The target was a LOR/SDH bifunctional enzyme conserved domain-containing protein from unclassified Cyanobacteriota: MSDAVTTTDSSSTIHAMTVRLSGHLIDSLTLTKVIDLILKAGGSYELNKLEVARDKNDISVAILTVTAASPDALTALADQLKPYGAEHLKHSPYQTARCQQDGQLPDEVFIYPLAETQVKGPAGWVKISNSQCPLVLKVLECGPDEAVVLIPVSQVRCGDLLIVGKPGIKLF
The binder was a 78-residue helical minibinder, which began as: GEDDEDDVLRIFLRFFIRILRLEKRNGDRDEADELLEKLKKILKAYKGKSPRFARRIRIALKIFSQVFKNNGLEFDLQ

Folding the sequences together gives this model.
């Protein structure tokens, strides 16, 4: 069971984003400063990739997965990382929150527009099934057999796992 | 000052990158060993000087330990 998201976040919920840093990461000390800031804010990180430039431009790319204890903490970190040129999203998995009461949406729940949308799961992009508006994205399964469906807000029930924020959402 | 510490940290990081490139390319082993000794001297000279610098050096060591491990290499400056 990979779904550990709980209500009110009694510390069992993991919120993560993937950020991409590019530029003179070594000489500007940006990578070191970014990691220091993450750790001082109580978060954690995984360095997924570091590609150091071969030429004298010294342009490097780093990909980090940043983990925080709550959606609010993750959002605060994202804001603090912006001055360092952090681009979060494109390859970040989606994030979730549990519905606390029937019909009540979590803060920052993603509201589906009419445009075509796919979401990025751990196993790749997932095509959305069954659309109605106004709709939210509900996760039915996590992991390699994950399924995500659109449901009307009126059908949201307590305990539903809903996609929040911007990470892992691509509109076509 | 902090500018001096940042300059030393840049040198430290450049030596790490150079060692990584030498190891990945089966490069000059004597050069890699010489750079490693320079890194140890830097660490020894700055150990216990500034909490900020010590924290930043520890972060750099973790970064390169992870990068070396991901490339099938072992790196230990303890």
């Amino acid at each position: 069971m990979s779904d550990a998201v709980t209500t009110t976040d009694s510390s069992s919920t993991i919120h993560a984003m993937t950020v991409r840093l590019s530029g003179h990461l070594i000489d500007s000390l940006t990578l070191t400063k970014v990691i220091d800031l993450i750790l001082k804010a109580g978060g954690s990180y995984e360095l997924n990739k570091l590609e150091v430039a071969r030429d004298k431009n010294d342009i490097s790319v780093a990909i980090l997965t940043v983990t925080a204890a709550s959606p609010d903490a993750l959002t605060a970190l994202a804001d603090q990382l912006k001055p360092y040129g952090a681009e979060h999203l494109k390859h970040s998995p989606y994030q979730t929150a549990r519905c606390q009461q029937d019909g009540q949406l979590p803060d920052e729940v993603f509201i589906y527009p009419l445009a075509e949308t796919q979401v990025k799961g751990p196993a790749g992009w997932v095509k959305i099934s069954n659309s109605q508006c106004p709709l939210v994205l509900k996760v039915l399964e996590c992991g390699p057999d994950e399924a995500v469906v659109l449901i009307p807000v009126s059908q949201v029930r307590c305990g539903d796992l809903l996609i929040v924020g911007k990470p892992g959402i691509k509109l076509f | 000052g902090e500018d001096d510490e940042d300059d030393v940290l840049r040198i430290f990081l450049r030596f790490f990158i150079r060692i990584l490139r030498l190891e990945k390319r089966n490069g000059d082993r004597d050069e890699a060993d010489e750079l490693l000794e320079k890194l140890k001297k830097i660490l020894k000279a700055y150990k216990g000087k500034s909490p900020r610098f010590a924290r930043r050096i520890r972060i750099a060591l973790k970064i390169f330990s992870q990068v070396f491990k991901n490339n099938g290499l072992e790196f230990d400056l303890q």

The binder lay against a patch of the target that mixed greasy and charged residues. Target residues I26, L29, L31, I35, L50 and V52 supplied nonpolar surface, while D27, D36, K40, R54 and K56 supplied charge. Binder helices 1 and 3 faced this patch. Every structure here was modelled and every effect on binding was predicted from those models; nothing was measured. Each variant was built on the incumbent, the best design so far, and compared with it.

The first variant carried R21Y, on helix 1 of the binder. R21 had used its side chain to hydrogen-bond to the backbone of target A53. The predicted outcome of R21Y for engagement of the target was an improvement, and the mutation was kept. Y21 hydrogen-bonded to the backbone of V52 instead and lay against R54. The likely gain was the aromatic ring's broad surface beside that arginine.

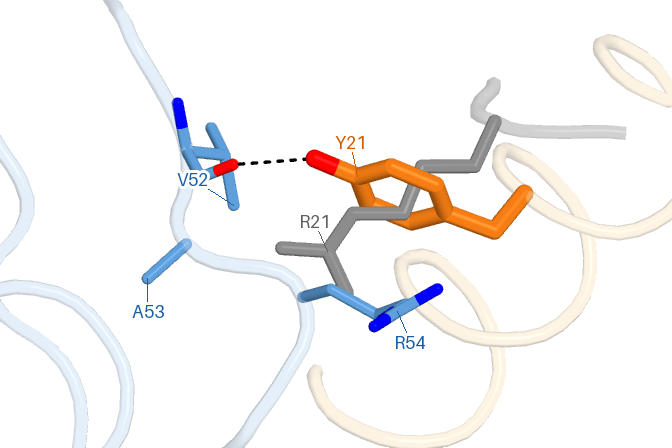
R21Y, with the old side chain in gray, the new one in orange and target residues V52, A53 and R54 in blue. Dashes in these pictures mark polar contacts in a single prediction; the text follows the consensus of the predictions, so the two can differ.

The next variant combined L9V and R14Q on helix 1 with I63V and V67L on helix 3. L9 had touched target L29, R14 had paired its charge with D27 while sitting near the like-charged K56, I63 had packed against L31 and I35, and V67 against L50. Should the binder carry all four, its affinity for the target was predicted to fall far, so the incumbent stood. The model gave no trustworthy placement for the variant, so its contacts cannot say which mutation did the harm.

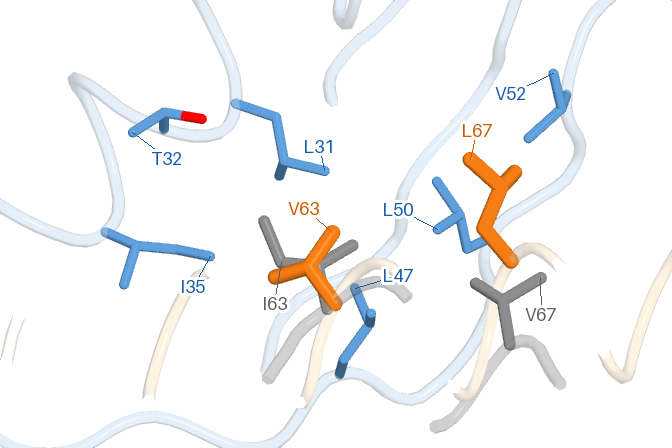
I63V and V67L, near target residues L31, T32, I35, L47, L50 and V52.

R56Y and Q66T, both on helix 3, came together. R56 had packed on target T32 and formed a salt bridge with D36; Q66 had touched L47 and hydrogen-bonded to its backbone. With this pair included, the binder was predicted to outbind the incumbent, and both mutations were carried forward. Y56 now covered T32, K33 and D36, whereas T66 had no steady contact. The ring's wider surface may have repaid the lost salt bridge, though the pair was not separated.

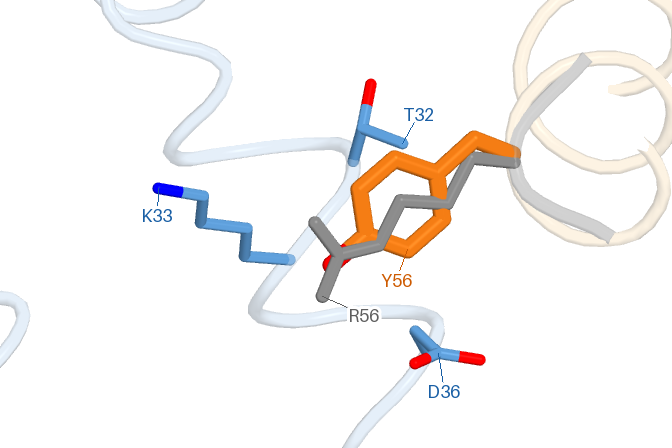
R56Y, beside target residues T32, K33 and D36.

Another variant paired Y21H with R55M. Y21 had the contacts with V52 and R54 described above, and R55, on helix 3, held a salt bridge with target D36 despite lying near K40. Note on Y21H with R55M: predicted to weaken affinity for the target greatly. The incumbent stayed. H21 kept both of the tyrosine's contacts, but M55 only grazed D36. Losing the charge pairing at position 55 is the likelier cause.

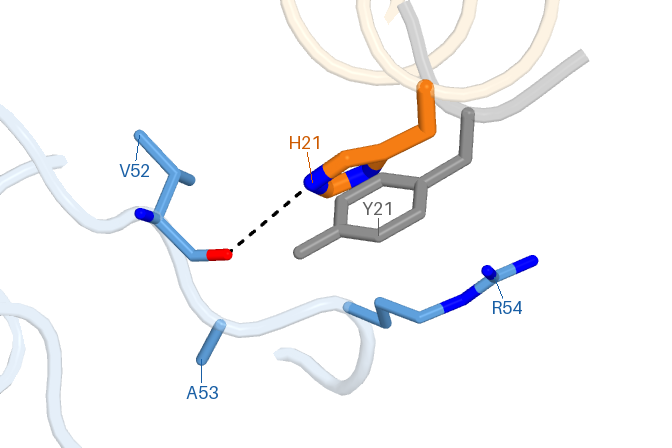
Y21H, near target residues V52, A53 and R54.

I11D and I17V followed on helix 1. I11 had no steady contact with the target, while I17 had packed on I26 and V52. I11D with I17V on the target: a probable improvement, by prediction, and both were kept. V17 held on to V52 but let go of I26, D11 still touched nothing, and binder R18 came near the like-charged R54. These contacts do not explain the gain.

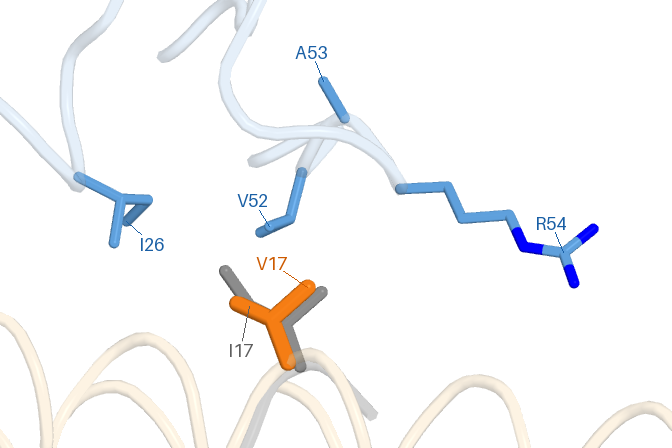
I17V, near target residues I26, V52, A53 and R54.

The next variant brought V8I, L13M and R25E on helix 1, and N70M on helix 3. V8 and N70 had made no steady contact, L13 had packed on target I26, and R25 had sat near R54, positive against positive. Under these four mutations, the interface was predicted to become stronger, and all were carried forward. E25 formed a salt bridge with R54, M70 covered N48 and K49, M13 kept I26, and I8 remained without contact. T66 also reached L47, and V67 reached V52. Swapping repulsion for attraction at R54 may have helped, but the four were not tested apart.

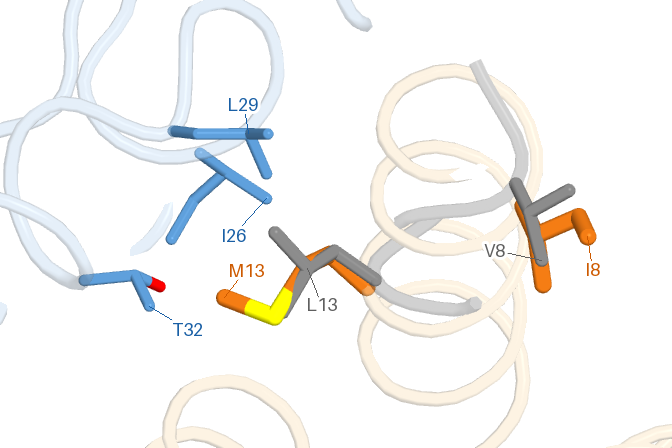
L13M and V8I, near target residues I26, L29 and T32.

D33K reversed a charge on helix 2, where D33 had made no steady contact with the target. The predicted outcome of D33K for engagement of the target was essentially no change, and the incumbent was retained. K33 of the binder made no steady contact either, which fits a position too remote to matter much.

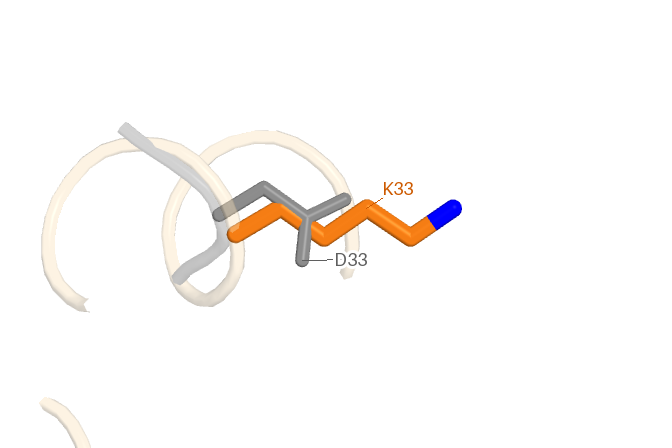
D33K, with no target residue close enough to be drawn.

E25T and R55V were then combined. E25 had its salt bridge with target R54, and R55 its salt bridge with D36. Should the binder carry both, its affinity for the target was predicted to fall, so neither was kept. T25 made no steady contact and V55 barely met D36. V17 regained I26, but Y21 lost its hydrogen bond, and T66 and V67 lost their touches on L47 and V52. The simplest reading is that two charge pairings disappeared at once.

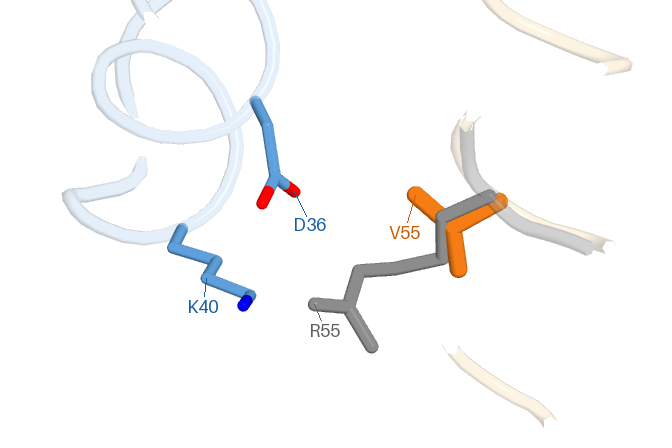
R55V, near target residues D36 and K40.

A variant with L9W, R52H, F64M and V67M changed one position on helix 1 and three on helix 3. L9 had packed on target L29 and V67 on L50 and V52, while R52 and F64 had only slight contact with K33 and I26. With all four included, the binder was predicted to underperform the incumbent by a wide margin, and they were dropped. W9 and M67 kept their partners; H52 and M64 had no steady contact. I63 even gained T32, and M70 gained L50. The contacts do not account for so large a loss.

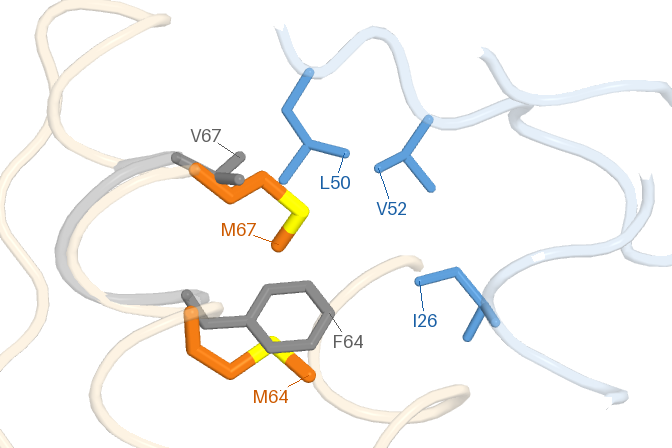
V67M and F64M, near target residues I26, L50 and V52.

E25V came with F64R. E25 had bridged to target R54, and F64 had lightly touched I26. Note on E25V with F64R: predicted to weaken affinity for the target severely. The incumbent stayed. Neither new side chain made steady contact. V17 gained I26, but the Y21 hydrogen bond and V67's contact with V52 vanished. Valine cannot answer the charge on R54, which probably contributed, although F64R's share is unknown.

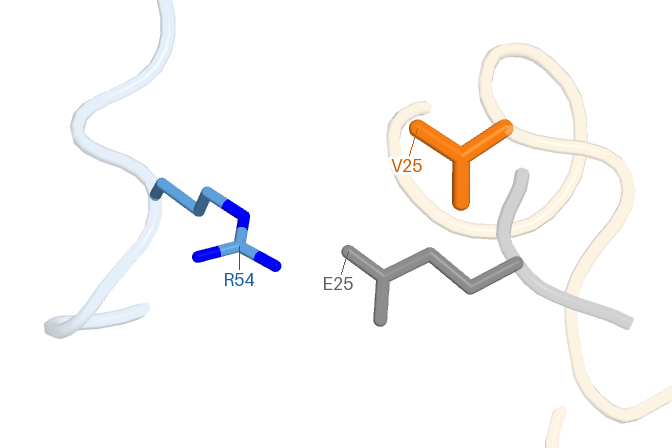
E25V, near target residue R54.

V17L and L20I altered two neighbouring nonpolar positions on helix 1. V17 had packed on target V52, which L20 had barely reached. V17L with L20I on the target: a probable impairment, predicted to be large, so both were discarded. L17 touched I26 as well as V52, yet I20 had no steady contact, Y21 lost its hydrogen bond and V67 lost V52. The extra bulk at position 17 may have disturbed its surroundings.

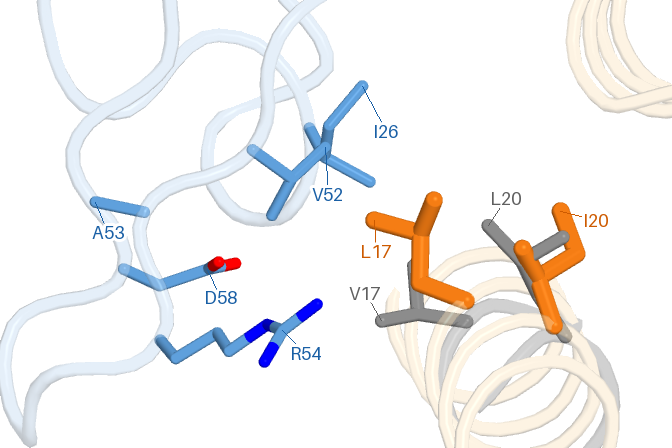
V17L and L20I, near target residues I26, V52, A53, R54 and D58.

A60S placed a small polar residue on helix 3, where A60 had made no steady contact. Under A60S, the interface was predicted to become neither clearly stronger nor weaker, and the incumbent was retained. S60 hydrogen-bonded to target T32, and L20 settled on V52. Burying a polar group has a cost, which may have offset the new bond.

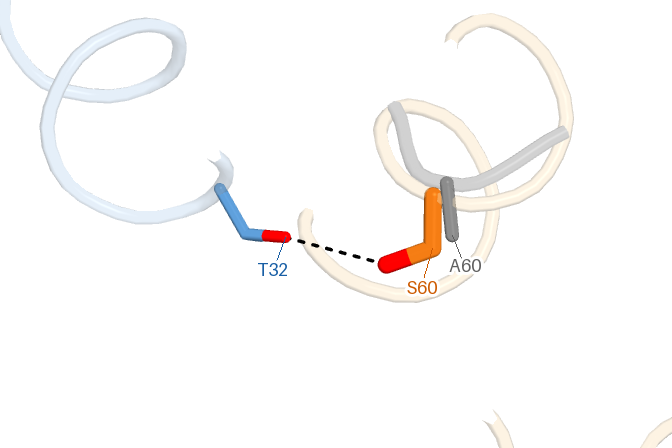
A60S, near target residue T32.

The next variant joined L9R and M13V on helix 1 with R55Y and I59V on helix 3. L9 had packed on target L29, M13 on I26, and I59 on T32, I35, D36 and L39, while R55 had paired with D36. The predicted outcome of the four for engagement of the target was a large loss, and the incumbent stood. With no dependable model of the new interface, the blame cannot be divided among them.

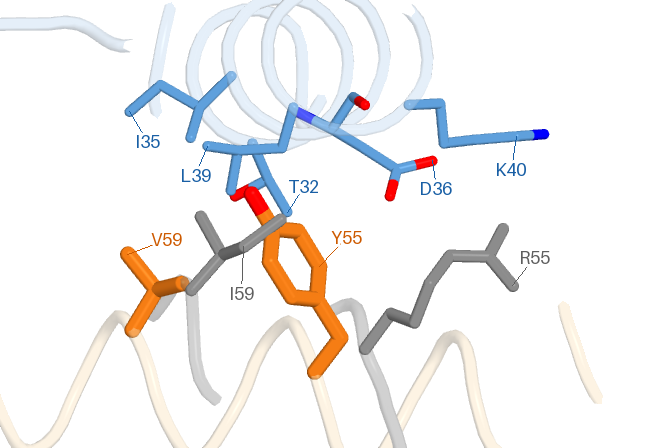
I59V and R55Y laid onto the earlier design's pose, near target residues T32, I35, D36, L39 and K40.

I59H, K62F, T66I and M70L all fell on helix 3. I59 had the contacts just listed, K62 had grazed target Y45, T66 had packed on L47, and M70 on N48 and K49. Should the binder carry all four, its affinity for the target was predicted to fall far, and they were not kept. F62 packed on Y45 and I66 kept L47. H59 hydrogen-bonded to D36 but lost L39, and L70 had only faint contact with L47 and N48. Putting a polar ring in a largely nonpolar pocket is one plausible cause.

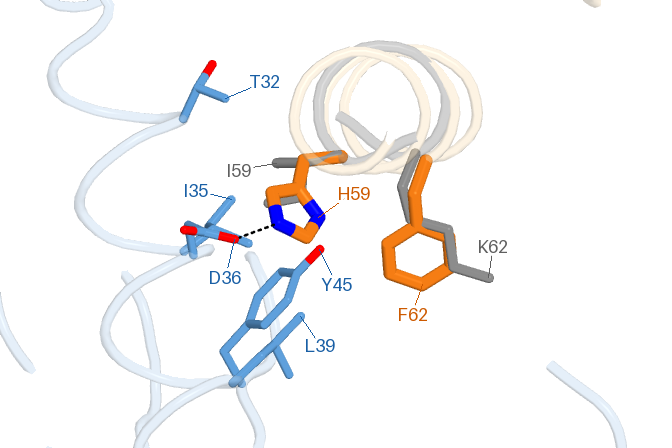
I59H and K62F, near target residues T32, I35, D36, L39 and Y45.

Y21E was paired with R52K. Y21 had hydrogen-bonded to the backbone of target V52 and packed on A53 and R54; R52 had barely met K33. With both included, the binder was predicted to underperform the incumbent, which remained in place. E21 touched only R54, K52 had no steady contact, and V67 lost V52. Glutamate lacks the tyrosine's aromatic surface, a likely part of the loss.

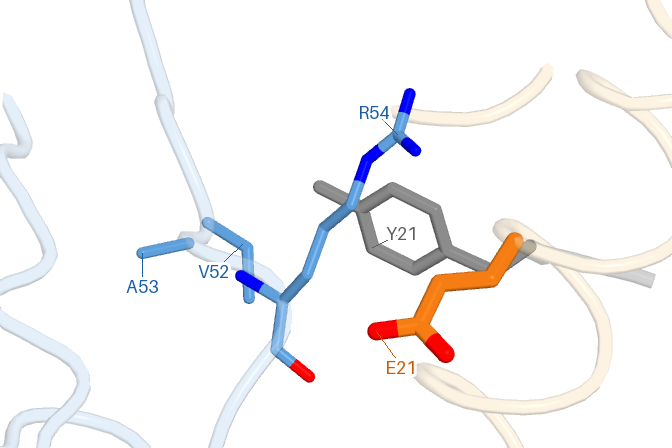
Y21E, near target residues V52, A53 and R54.

Y56Q and V67I came together on helix 3. Y56 had covered target T32, K33 and D36, and V67 had packed on L50 and V52. Note on Y56Q with V67I: predicted to weaken affinity for the target. The incumbent stayed. Q56 hydrogen-bonded to T32 and D36, and I67 kept both partners. M13 gained T32, V17 gained I26 and R55 packed on D36. The missing aromatic surface at position 56 may have outweighed those gains.

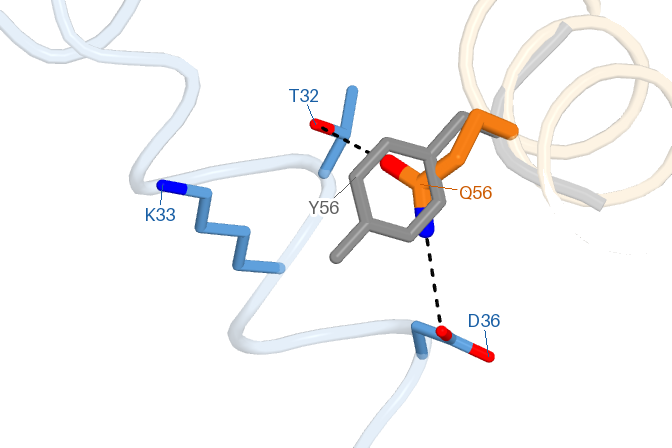
Y56Q, near target residues T32, K33 and D36.

Y21F removed only the hydroxyl from Y21, which had its hydrogen bond to V52 and its packing on A53 and R54. Y21F on the target: a probable wash, by prediction, so the incumbent was retained. F21 gave up the hydrogen bond but packed on V52, A53 and R54, and L20 also reached V52. The added nonpolar contact may have balanced the lost bond.

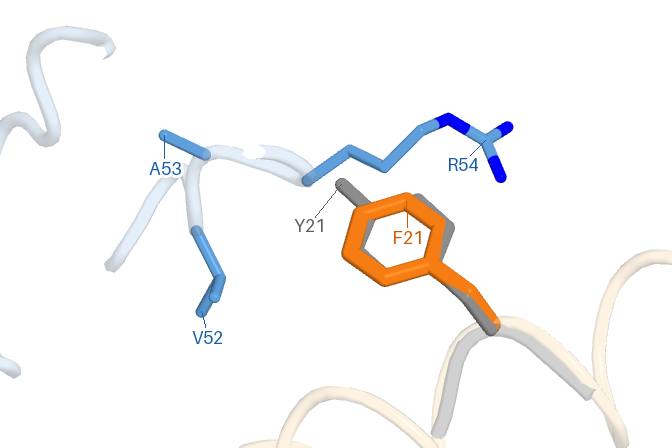
Y21F, near target residues V52, A53 and R54.

The best design was therefore the incumbent that had gathered R21Y, R56Y, Q66T, I11D, I17V, V8I, L13M, R25E and N70M. It was predicted to bind far better than the starting design: GEDDEDDILRDFMRFFVRILYLEKENGDRDEADELLEKLKKILKAYKGKSPRFARYIRIALKIFSTVFKMNGLEFDLQ

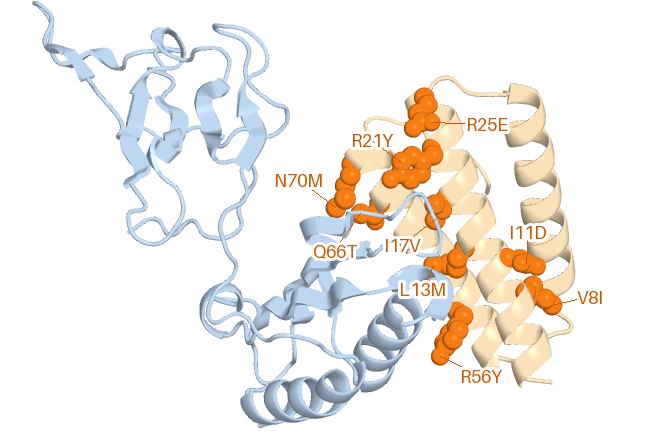
The whole final complex, with the target in pale blue, the binder in pale orange and the side chains that differ from the start as orange spheres.

What this target wants from a binder, as far as the predictions favor anything, is nonpolar surface framed by well-placed charge. Position 21 favored a flat aromatic residue against V52, A53 and R54; tyrosine and phenylalanine fared alike, so the hydroxyl looked dispensable. Position 56 favored tyrosine over T32, K33 and D36, though its rivals were always tested with company. At position 25, a negative charge facing R54 seemed useful, and both uncharged replacements came with losses. At position 55, arginine facing D36 seemed worth keeping, since every variant that removed it fared worse, again alongside other mutations.

Among the nonpolar positions, 9, 59 and 63 met L29, the T32 to L39 stretch, and L31 with I35. Keeping leucine at 9 and isoleucine at 59 and 63 was the safer course, although no single mutation proved it. Valine at 17 was preferred to leucine in the company tested, and valine at 67 was never bettered. Positions 33 and 60 tolerated change without clear benefit. The things to avoid were uncharged side chains opposite R54 and D36, polar intrusions among the greasy contacts, and the assumption that one more contact means tighter binding: several variants gained contacts and were still predicted to bind less well.